# An antibody Fv against a PrcB C-terminal domain-containing protein

Target, a PrcB C-terminal domain-containing protein from Micromonospora: MSRSPGRIANFRTLYHGQATVGAPTRFGLFLIRRSGSWANEWAAINAERRPAPPPPLVDLAHETVVVLAVGTRAHLGYDVTIEDVTVQGSTLVVTGVERRPVDGVMLDTACSPVHIVAARFGPEAFEDMLLNLRIKPADVSDLTM

Starting antibody Fv: VH: QVQLQESGPGLVKPSETLSLTCTVSGFSITGKVLHWVRQAPGKGLEWLGVINSEGLTEYNTPFTSRLTISVDTSKNQFSLKLSSVTAADTAVYYCARSRRSALVHWGQGTLVTVSS VL: EIVLTQSPDFQSVTPKEKVTITCRASQSVDYNLHWYQQKPDQSPKLLIKHADELVSGIPSRFSGSGSGTDFTLTINSLEAEDAATYYCQQGFSNISTFGQGTKLEIK

A model of the two together, with the target as the first chain:
Amino acid sequence: MSRSPGRIANFRTLYHGQATVGAPTRFGLFLIRRSGSWANEWAAINAERRPAPPPPLVDLAHETVVVLAVGTRAHLGYDVTIEDVTVQGSTLVVTGVERRPVDGVMLDTACSPVHIVAARFGPEAFEDMLLNLRIKPADVSDLTM
Amino acid sequence: QVQLQESGPGLVKPSETLSLTCTVSGFSITGKVLHWVRQAPGKGLEWLGVINSEGLTEYNTPFTSRLTISVDTSKNQFSLKLSSVTAADTAVYYCARSRRSALVHWGQGTLVTVSS
Amino acid sequence: EIVLTQSPDFQSVTPKEKVTITCRASQSVDYNLHWYQQKPDQSPKLLIKHADELVSGIPSRFSGSGSGTDFTLTINSLEAEDAATYYCQQGFSNISTFGQGTKLEIK
């Protein structure tokens, strides 16, 4: 009768916002487990910032960097948020929400929504990953009319 | 000994639903990630979609309206249904299991022909 | 969508020669790029995983290299049995994709 739910992982935000427009931002859900790869991703997100901010510290021996990016959008008002990170059997399942502009609020300036977290998984905690992405309207109270 | 085996009708009429089952032996599909891939004759590999043992699916964009992948952990099986087929859906269909995103185990493939 | 473009589409090669096949990704896939061999009427077979990790049981004449957007599969001293079609596949994105394939024939 009873089934165990997946294990919920503790995670902490490393970056949540907009990647630099025009930066080569990855689209989708991906994992970073190597320090060189993390430095490269951080540099890409901040490609137009001068001086480039240093990457947040991550303990890659005990943490995995999880990136959720939805690519560049032609208009402001998009956001993406990781709500949950679970391990189900040998699979990492990331639950995210993409928030999209509502009618009547359209700023013609590009954005690249991204959310990056450090999740506390060992190197062999899972074999694969899946994204459960939900689409919701943007919160109108956060927009200028 | 790991084995994935596709089964189902080899001939499907246009506009009908293509239905395939992958039977897995040698490991439990519980907690695993399972894929469908196809290959039209003389063409390259095309990724169709994925499912986990909890039923969470992801589909390649062109197939989101027509493709359903399902899983039955009690039978160690997962399935594909592709609705409204045309001749363009004629292909060899493979099931596969991934580890760390690499497709490490493949079925032998089954040819499905869509013809009136 | 991450597009993988292989080069060349087709290559005819003399046995014992070195063969290089490339795969270029439309955006970085880090090291999550895998190579497969497919012989006629057979399922694909994984050769190289994660850019450069040779799969157990695959001959050592196969190797992989690269990261980010540019990847290479190398066959050092081609053998007749290596005539096949080769595919790259990215598993970095949750929506996986394959390259278009490289057909390798023996002269």

The site combines target strands bearing Phe30, Thr91 and Leu130 with loops bearing the basic Arg26, Arg33 and Arg34 and the acidic Glu127 and Asp128. Binder residues are marked HC (heavy chain) or LC (light chain) and numbered sequentially along each chain; unmarked residues are the target's.

All structures and effects on binding here are computed predictions, not measurements. Each round alters the reference, the best design so far, which is initially the starting Fv.

## The rim and centre of the site

Problem 1. HC Glu58, in CDR-H2, only grazes Leu131. Is complex formation favoured or disfavoured by HC E58F?

Solution. Disfavoured, in the prediction. A ring beside a leucine might seem a natural match, but the variant has no reliable pose, and the original contact is too marginal to explain the loss.

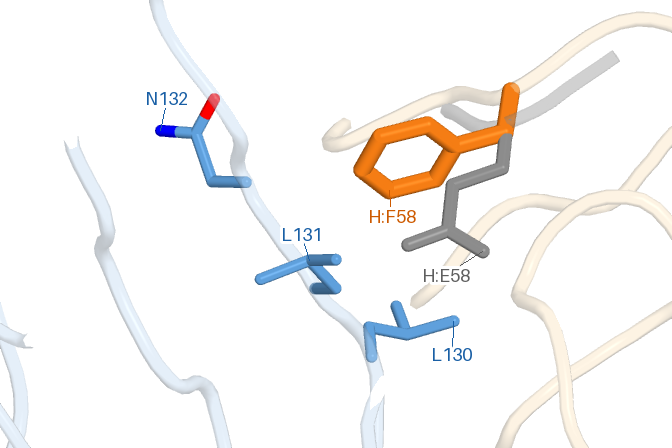
HC E58F near Leu130, Leu131 and Asn132, with the old side chain gray, the new one orange and target residues blue. Dashes in these pictures mark polar contacts in a single prediction; some don't hold up in repeat predictions, and the text doesn't count them.

Problem 2. HC Arg100, in CDR-H3, rests on Glu127 and makes backbone hydrogen bonds with it and Asp128, while lying near the similarly charged Arg33. LC Asp30, in CDR-L1, hydrogen-bonds to Ser37. What happens to binding with HC R100Y and LC D30S?

Solution. Binding is predicted to deteriorate, and the new contacts are uncertain. Tyrosine should relieve charge repulsion, while the shorter serine may lose the bond to Ser37, but this round cannot separate their effects.

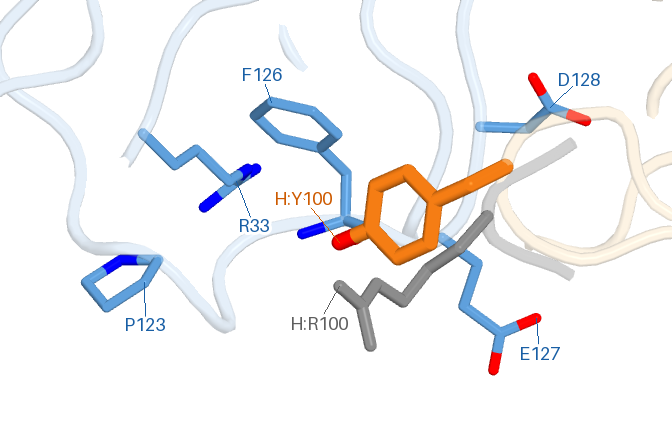
HC R100Y with target Arg33, Phe126, Glu127 and Asp128.

Problem 3. HC Glu54, in CDR-H2, forms a salt bridge with Arg3. How would you characterise the impact of HC E54D on the bound state?

Solution. The modelled bound state is destabilised, with no dependable pose. Aspartate keeps the charge but is one methylene shorter, so reach probably matters here.

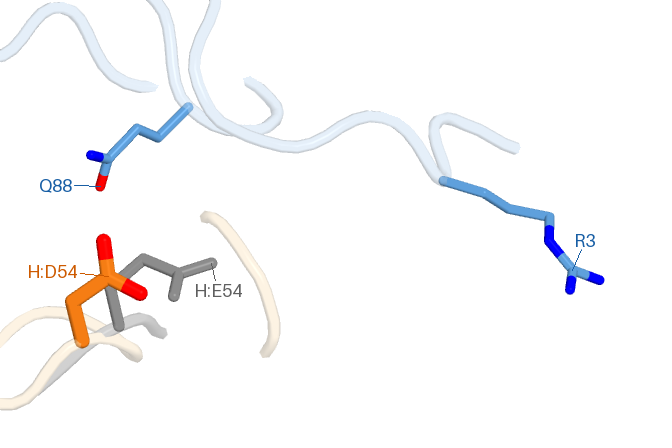
HC E54D with target Arg3 and Gln88.

Problem 4. LC Tyr31, in CDR-L1, lies against Arg34. Does LC Y31N leave binding intact?

Solution. No, it is expected to impair binding. The new geometry is unresolved, but a small amide plausibly cannot replace the broad surface that a ring offers arginine.

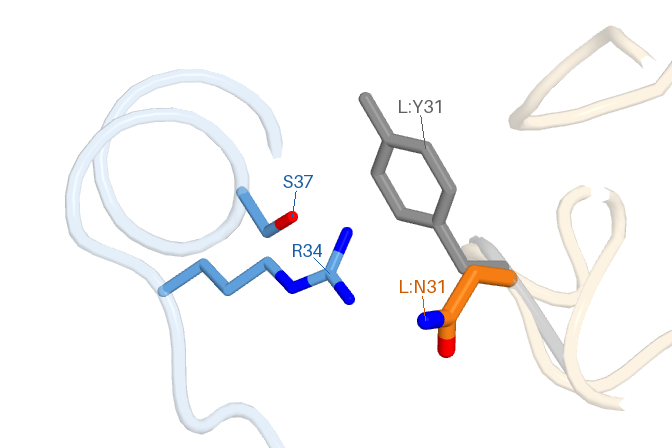
LC Y31N, overlaid on the reference pose, with target Arg34 and Ser37.

Problem 5. HC Gly31, in CDR-H1, hydrogen-bonds through its backbone to Ser90 and Thr91. HC Ser98, in CDR-H3, hydrogen-bonds to Asp128. Do HC G31Y and HC S98G together favour or disfavour complex formation?

Solution. They are computed to disfavour it, and no clear pose emerges. Tyrosine may crowd a close backbone approach, while glycine removes a hydroxyl suited to Asp128. Either could be responsible.

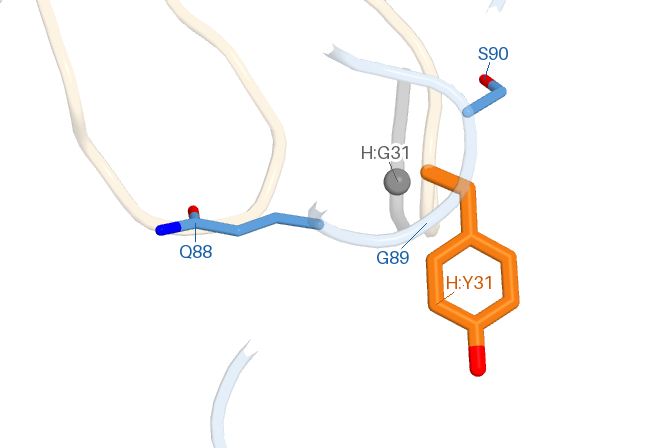
HC G31Y, overlaid on the reference pose, with target Gln88, Gly89 and Ser90.

## Around the target's charged loops

Problem 6. HC Arg99, in CDR-H3, lies along Glu127 and forms a salt bridge with it. LC Ser28, in CDR-L1, just brushes Arg26. What happens to binding with HC R99A and LC S28Q?

Solution. Predicted binding deteriorates. Losing a positive charge beside Glu127 is a plausible cause, although the paired change and an uncertain pose leave that open.

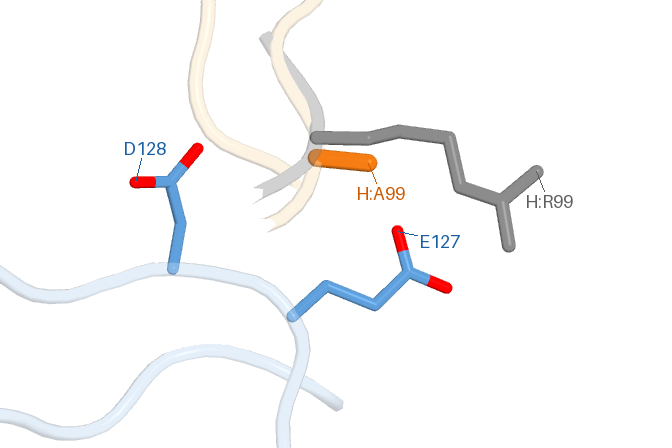
HC R99A with target Glu127 and Asp128.

Problem 7. LC Asp30 bonds to Ser37, and LC Tyr31 leans on Arg34. How do LC D30S and LC Y31F affect the bound state?

Solution. It is predicted to be destabilised, and the new side chains cannot be placed reliably. Both rounds containing LC D30S fare worse, which casts suspicion on that change, but the missing tyrosine hydroxyl could also matter.

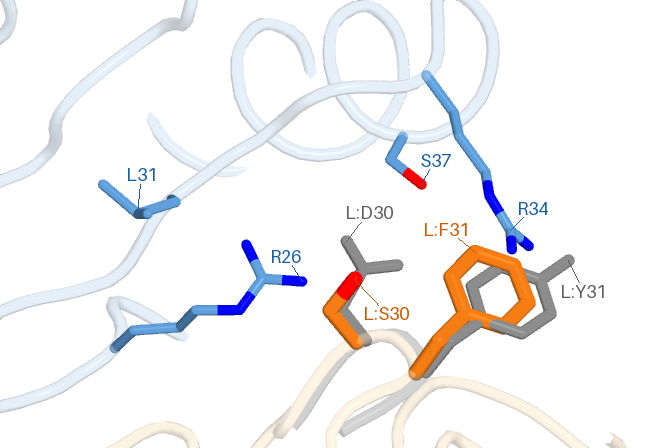
LC Y31F and LC D30S, overlaid on the reference pose, with target Arg26, Leu31, Arg34 and Ser37.

Problem 8. HC Asn52, in CDR-H2, hydrogen-bonds to Gln88 and touches Leu130. The backbone of HC Ser101, in CDR-H3, bonds to Asp128. Do HC N52Y and HC S101A leave binding intact?

Solution. No, they impair computed binding and leave the pose in doubt. Alanine can still make a backbone bond, so the bulky tyrosine is the likelier cause, though neither change is tested alone.

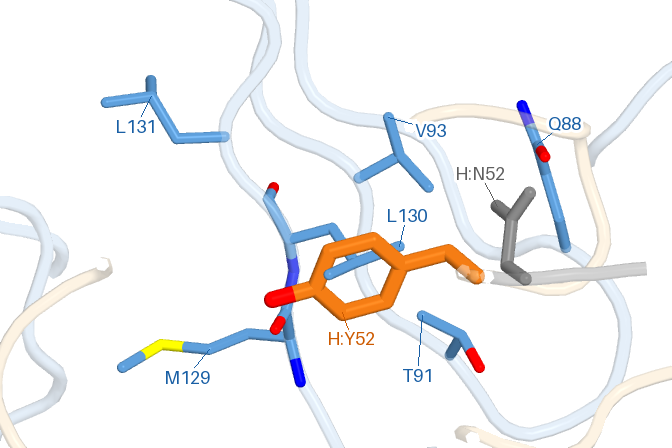
HC N52Y, overlaid on the reference pose, with target Gln88, Thr91, Met129 and Leu130.

Problem 9. HC Arg99 pairs with Glu127. Is complex formation favoured or disfavoured by HC R99Q alone?

Solution. Disfavoured, according to the prediction, with no trustworthy pose. Glutamine is long and polar but neutral, which suggests that this acidic loop prefers a positive partner. The starting Fv remains the reference.

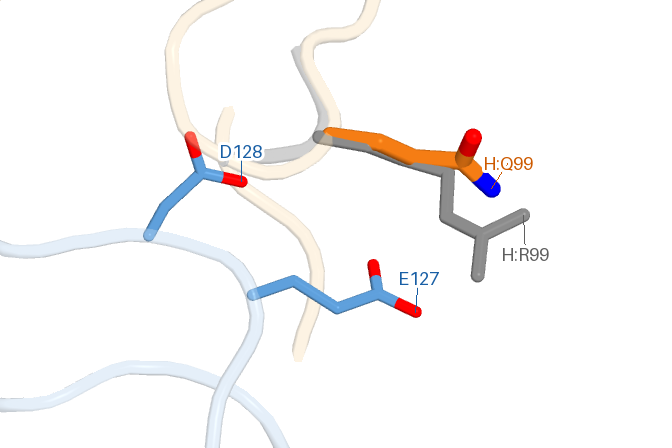
HC R99Q, overlaid on the reference pose, with target Glu127 and Asp128.

Problem 10. HC Arg100 holds Glu127 and Asp128 while sitting near Arg33, and LC Ser28 scarcely reaches Arg26. What happens to binding with HC R100W and LC S28D?

Solution. Binding is predicted to improve, and both changes enter the reference. HC Trp100 keeps the backbone bonds, adds a hydrogen bond to the Glu127 backbone, and nestles against Leu31, Arg33, Phe126, Glu127 and Asp128. LC Asp28 meets Arg26 in a salt bridge, and LC Asp30 now touches that arginine too. Replacing repulsion with aromatic packing could help, as could the new charge pair.

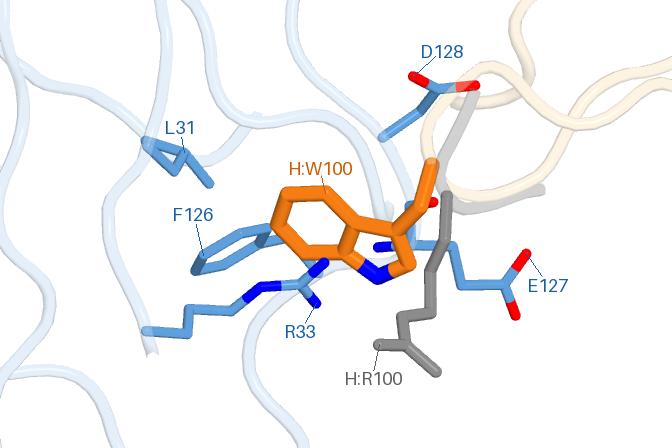
HC R100W with target Leu31, Arg33, Phe126, Glu127 and Asp128.

Problem 11. HC Arg99 still has its packing and salt bridge with Glu127. How would you characterise the impact of HC R99K on the bound state?

Solution. The modelled bound state is essentially unaltered, so the reference stays. Lysine touches Glu127 without the salt bridge, and LC Gln27 stops packing against Phe27. Since lysine is tolerated and glutamine is not, nearby positive charge may matter more than an exact bridge.

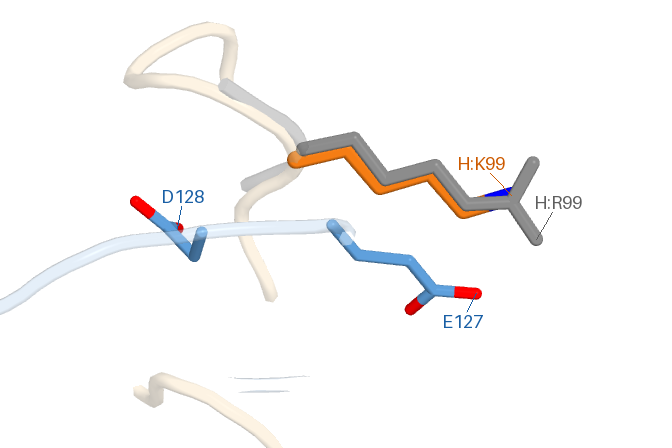
HC R99K with target Glu127 and Asp128.

Problem 12. HC Thr57, in CDR-H2, has no lasting target contact, while LC Asp28 pairs with Arg26. Do HC T57S and LC D28S leave binding intact?

Solution. Yes, predicted binding is essentially untouched, and the reference is kept. HC Ser57 likewise makes no steady contact, and LC Ser28 touches Arg26 without a salt bridge. That bridge therefore seems dispensable, pointing to HC Trp100 as the main gain in round 10, provided HC T57S is not compensating.

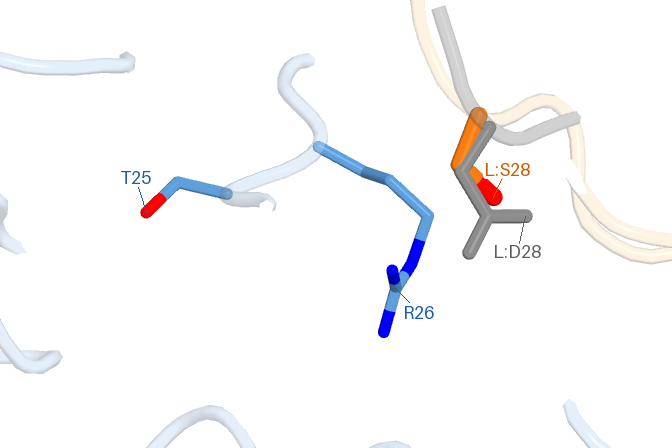
LC D28S with target Thr25 and Arg26.

Problem 13. HC Trp100 spans the surface from Leu31 and Arg33 to Phe126, Glu127 and Asp128. Is complex formation favoured or disfavoured by HC W100Y?

Solution. Neither; computed formation is about the same, and the reference keeps tryptophan. Tyrosine gives up packing with Leu31 and Asp128, retains the other packing and its own backbone bonds, and hydrogen-bonds to the backbones of Pro123 and Phe126. Either ring apparently serves. This adds to the suspicion of LC D30S in round 2, although that variant also lacks LC Asp28.

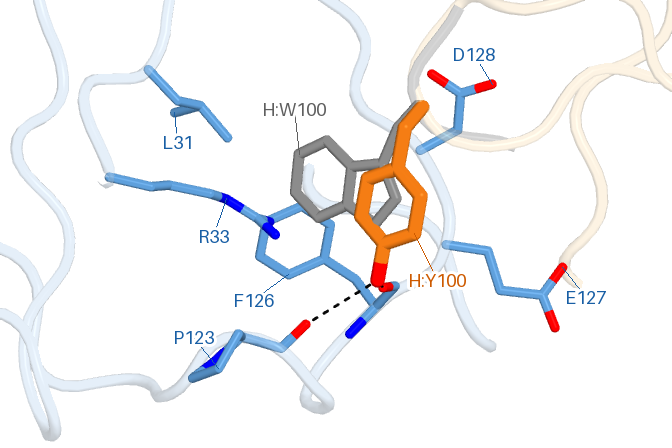
HC W100Y with target Leu31, Arg33, Pro123, Phe126, Glu127 and Asp128.

## CDR-L3 and the base of CDR-H3

Problem 14. LC Phe92, in CDR-L3, sits against Arg26 and Phe30. What happens to binding when the binder carries LC F92R?

Solution. Binding is expected to deteriorate. The pose is uncertain, but arginine would put positive charge near Arg26 and deprive Phe30 of a hydrophobic partner.

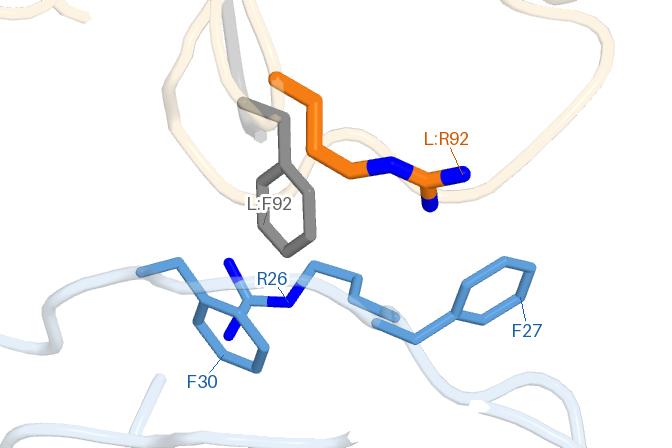
LC F92R with target Arg26, Phe27 and Phe30.

Problem 15. With LC Phe92 again contacting Arg26 and Phe30, how does LC F92L affect the bound state?

Solution. The modelled bound state is stabilised, and LC Leu92 joins the reference. Leucine touches only Phe30, while LC Asp30 loses its packing and a salt bridge with Arg26. A smaller hydrophobic group may fit more comfortably, but these contact losses do not explain the gain.

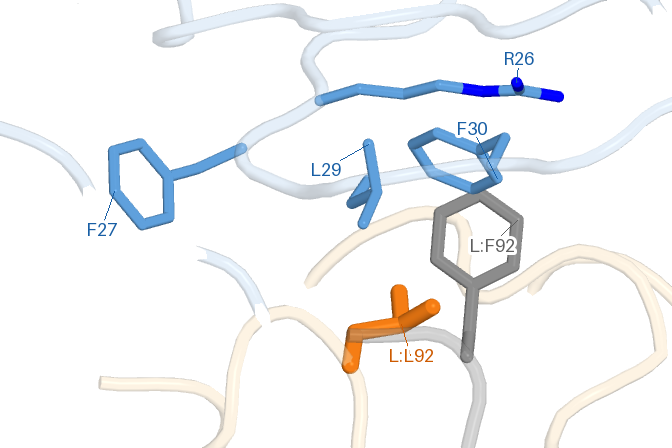
LC F92L with target Arg26, Phe27, Leu29 and Phe30.

Problem 16. HC Arg97, at the base of CDR-H3, forms a salt bridge with Glu127. Does HC R97N leave binding intact?

Solution. No, it severely impairs predicted binding, and no reliable pose remains. Asparagine lacks both the charge and the reach, so the change probably removes an important anchor and may also disturb the loop's shape.

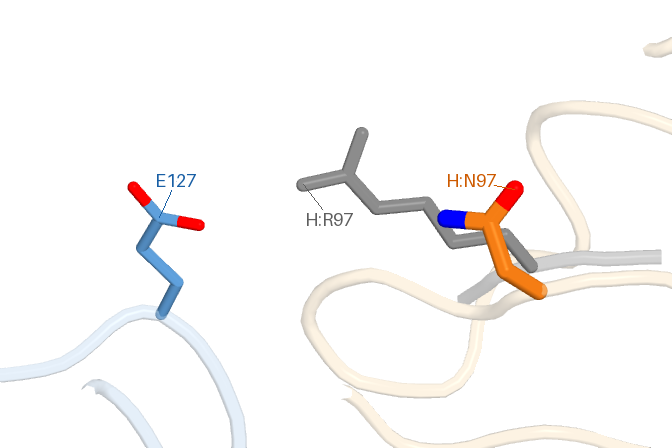
HC R97N with target Glu127.

Problem 17. LC Ser93, in CDR-L3, touches Gly28 and hydrogen-bonds to the Leu29 backbone. Is complex formation favoured or disfavoured by LC S93N?

Solution. Strongly favoured in the prediction, so the change enters the reference. LC Asn93 rests on Phe30 instead. Across the interface, HC Val33 trades Thr91 for Met129, HC Asn52 gains hydrogen bonds to the side chain and backbone of Ser90, and HC Gly31 loses backbone bonds to Ser90 and Thr91. These distant shifts suggest that the whole Fv settles differently, so the gain may not be purely local.

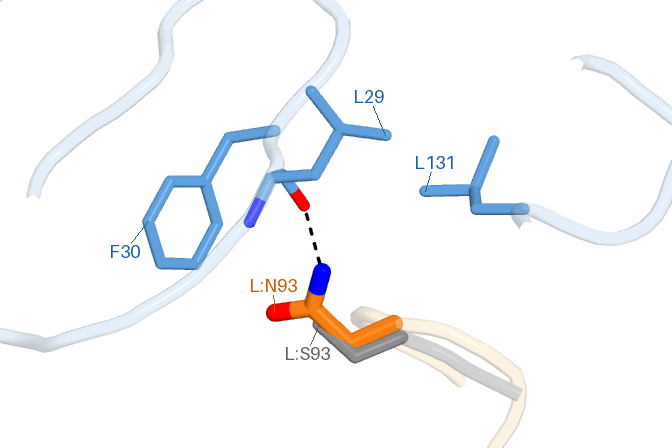
LC S93N, with the earlier binder overlaid on the new pose, beside target Leu29, Phe30 and Leu131.

## The whole interface

The best design overall: VH: QVQLQESGPGLVKPSETLSLTCTVSGFSITGKVLHWVRQAPGKGLEWLGVINSEGLTEYNTPFTSRLTISVDTSKNQFSLKLSSVTAADTAVYYCARSRWSALVHWGQGTLVTVSS VL: EIVLTQSPDFQSVTPKEKVTITCRASQDVDYNLHWYQQKPDQSPKLLIKHADELVSGIPSRFSGSGSGTDFTLTINSLEAEDAATYYCQQGLNNISTFGQGTKLEIK

It carries HC R100W, LC S28D, LC F92L and LC S93N, and is predicted to bind far better than the starting Fv.

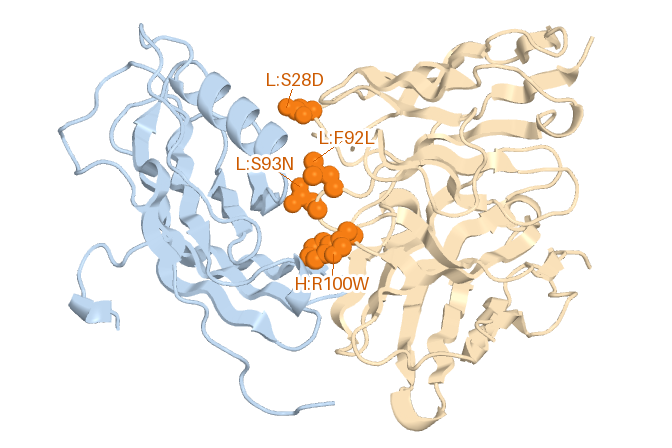
The final complex, with the target pale blue, the binder pale orange and side chains that differ from the start as orange spheres.

The predictions favour positive charge around Glu127, with arginine at HC 97 and arginine or lysine at HC 99. HC Lys32 also pairs with Glu127 in the final model. At HC 100, which faces Arg33 and Phe126 as well, they favour tryptophan or tyrosine. Against Phe30, they prefer leucine at LC 92 and asparagine at LC 93.

HC Val33, HC Val50 and HC Leu56 cover Leu130 with hydrophobic side chains, though none is varied here. The predictions support keeping LC Tyr31 against Arg34 and the longer acid at HC 54, which ends up beside Gly89 and Ser90. Paired changes argue more tentatively for the hydrogen bonds of LC Asp30, HC Asn52 and HC Ser98, while the acid at LC 28 appears optional.

They disfavour neutral replacements at HC 97 and HC 99, arginine at LC 92, asparagine at LC 31, aspartate at HC 54 and phenylalanine at HC 58. With less certainty, they also argue against bulky rings at HC 31 and HC 52.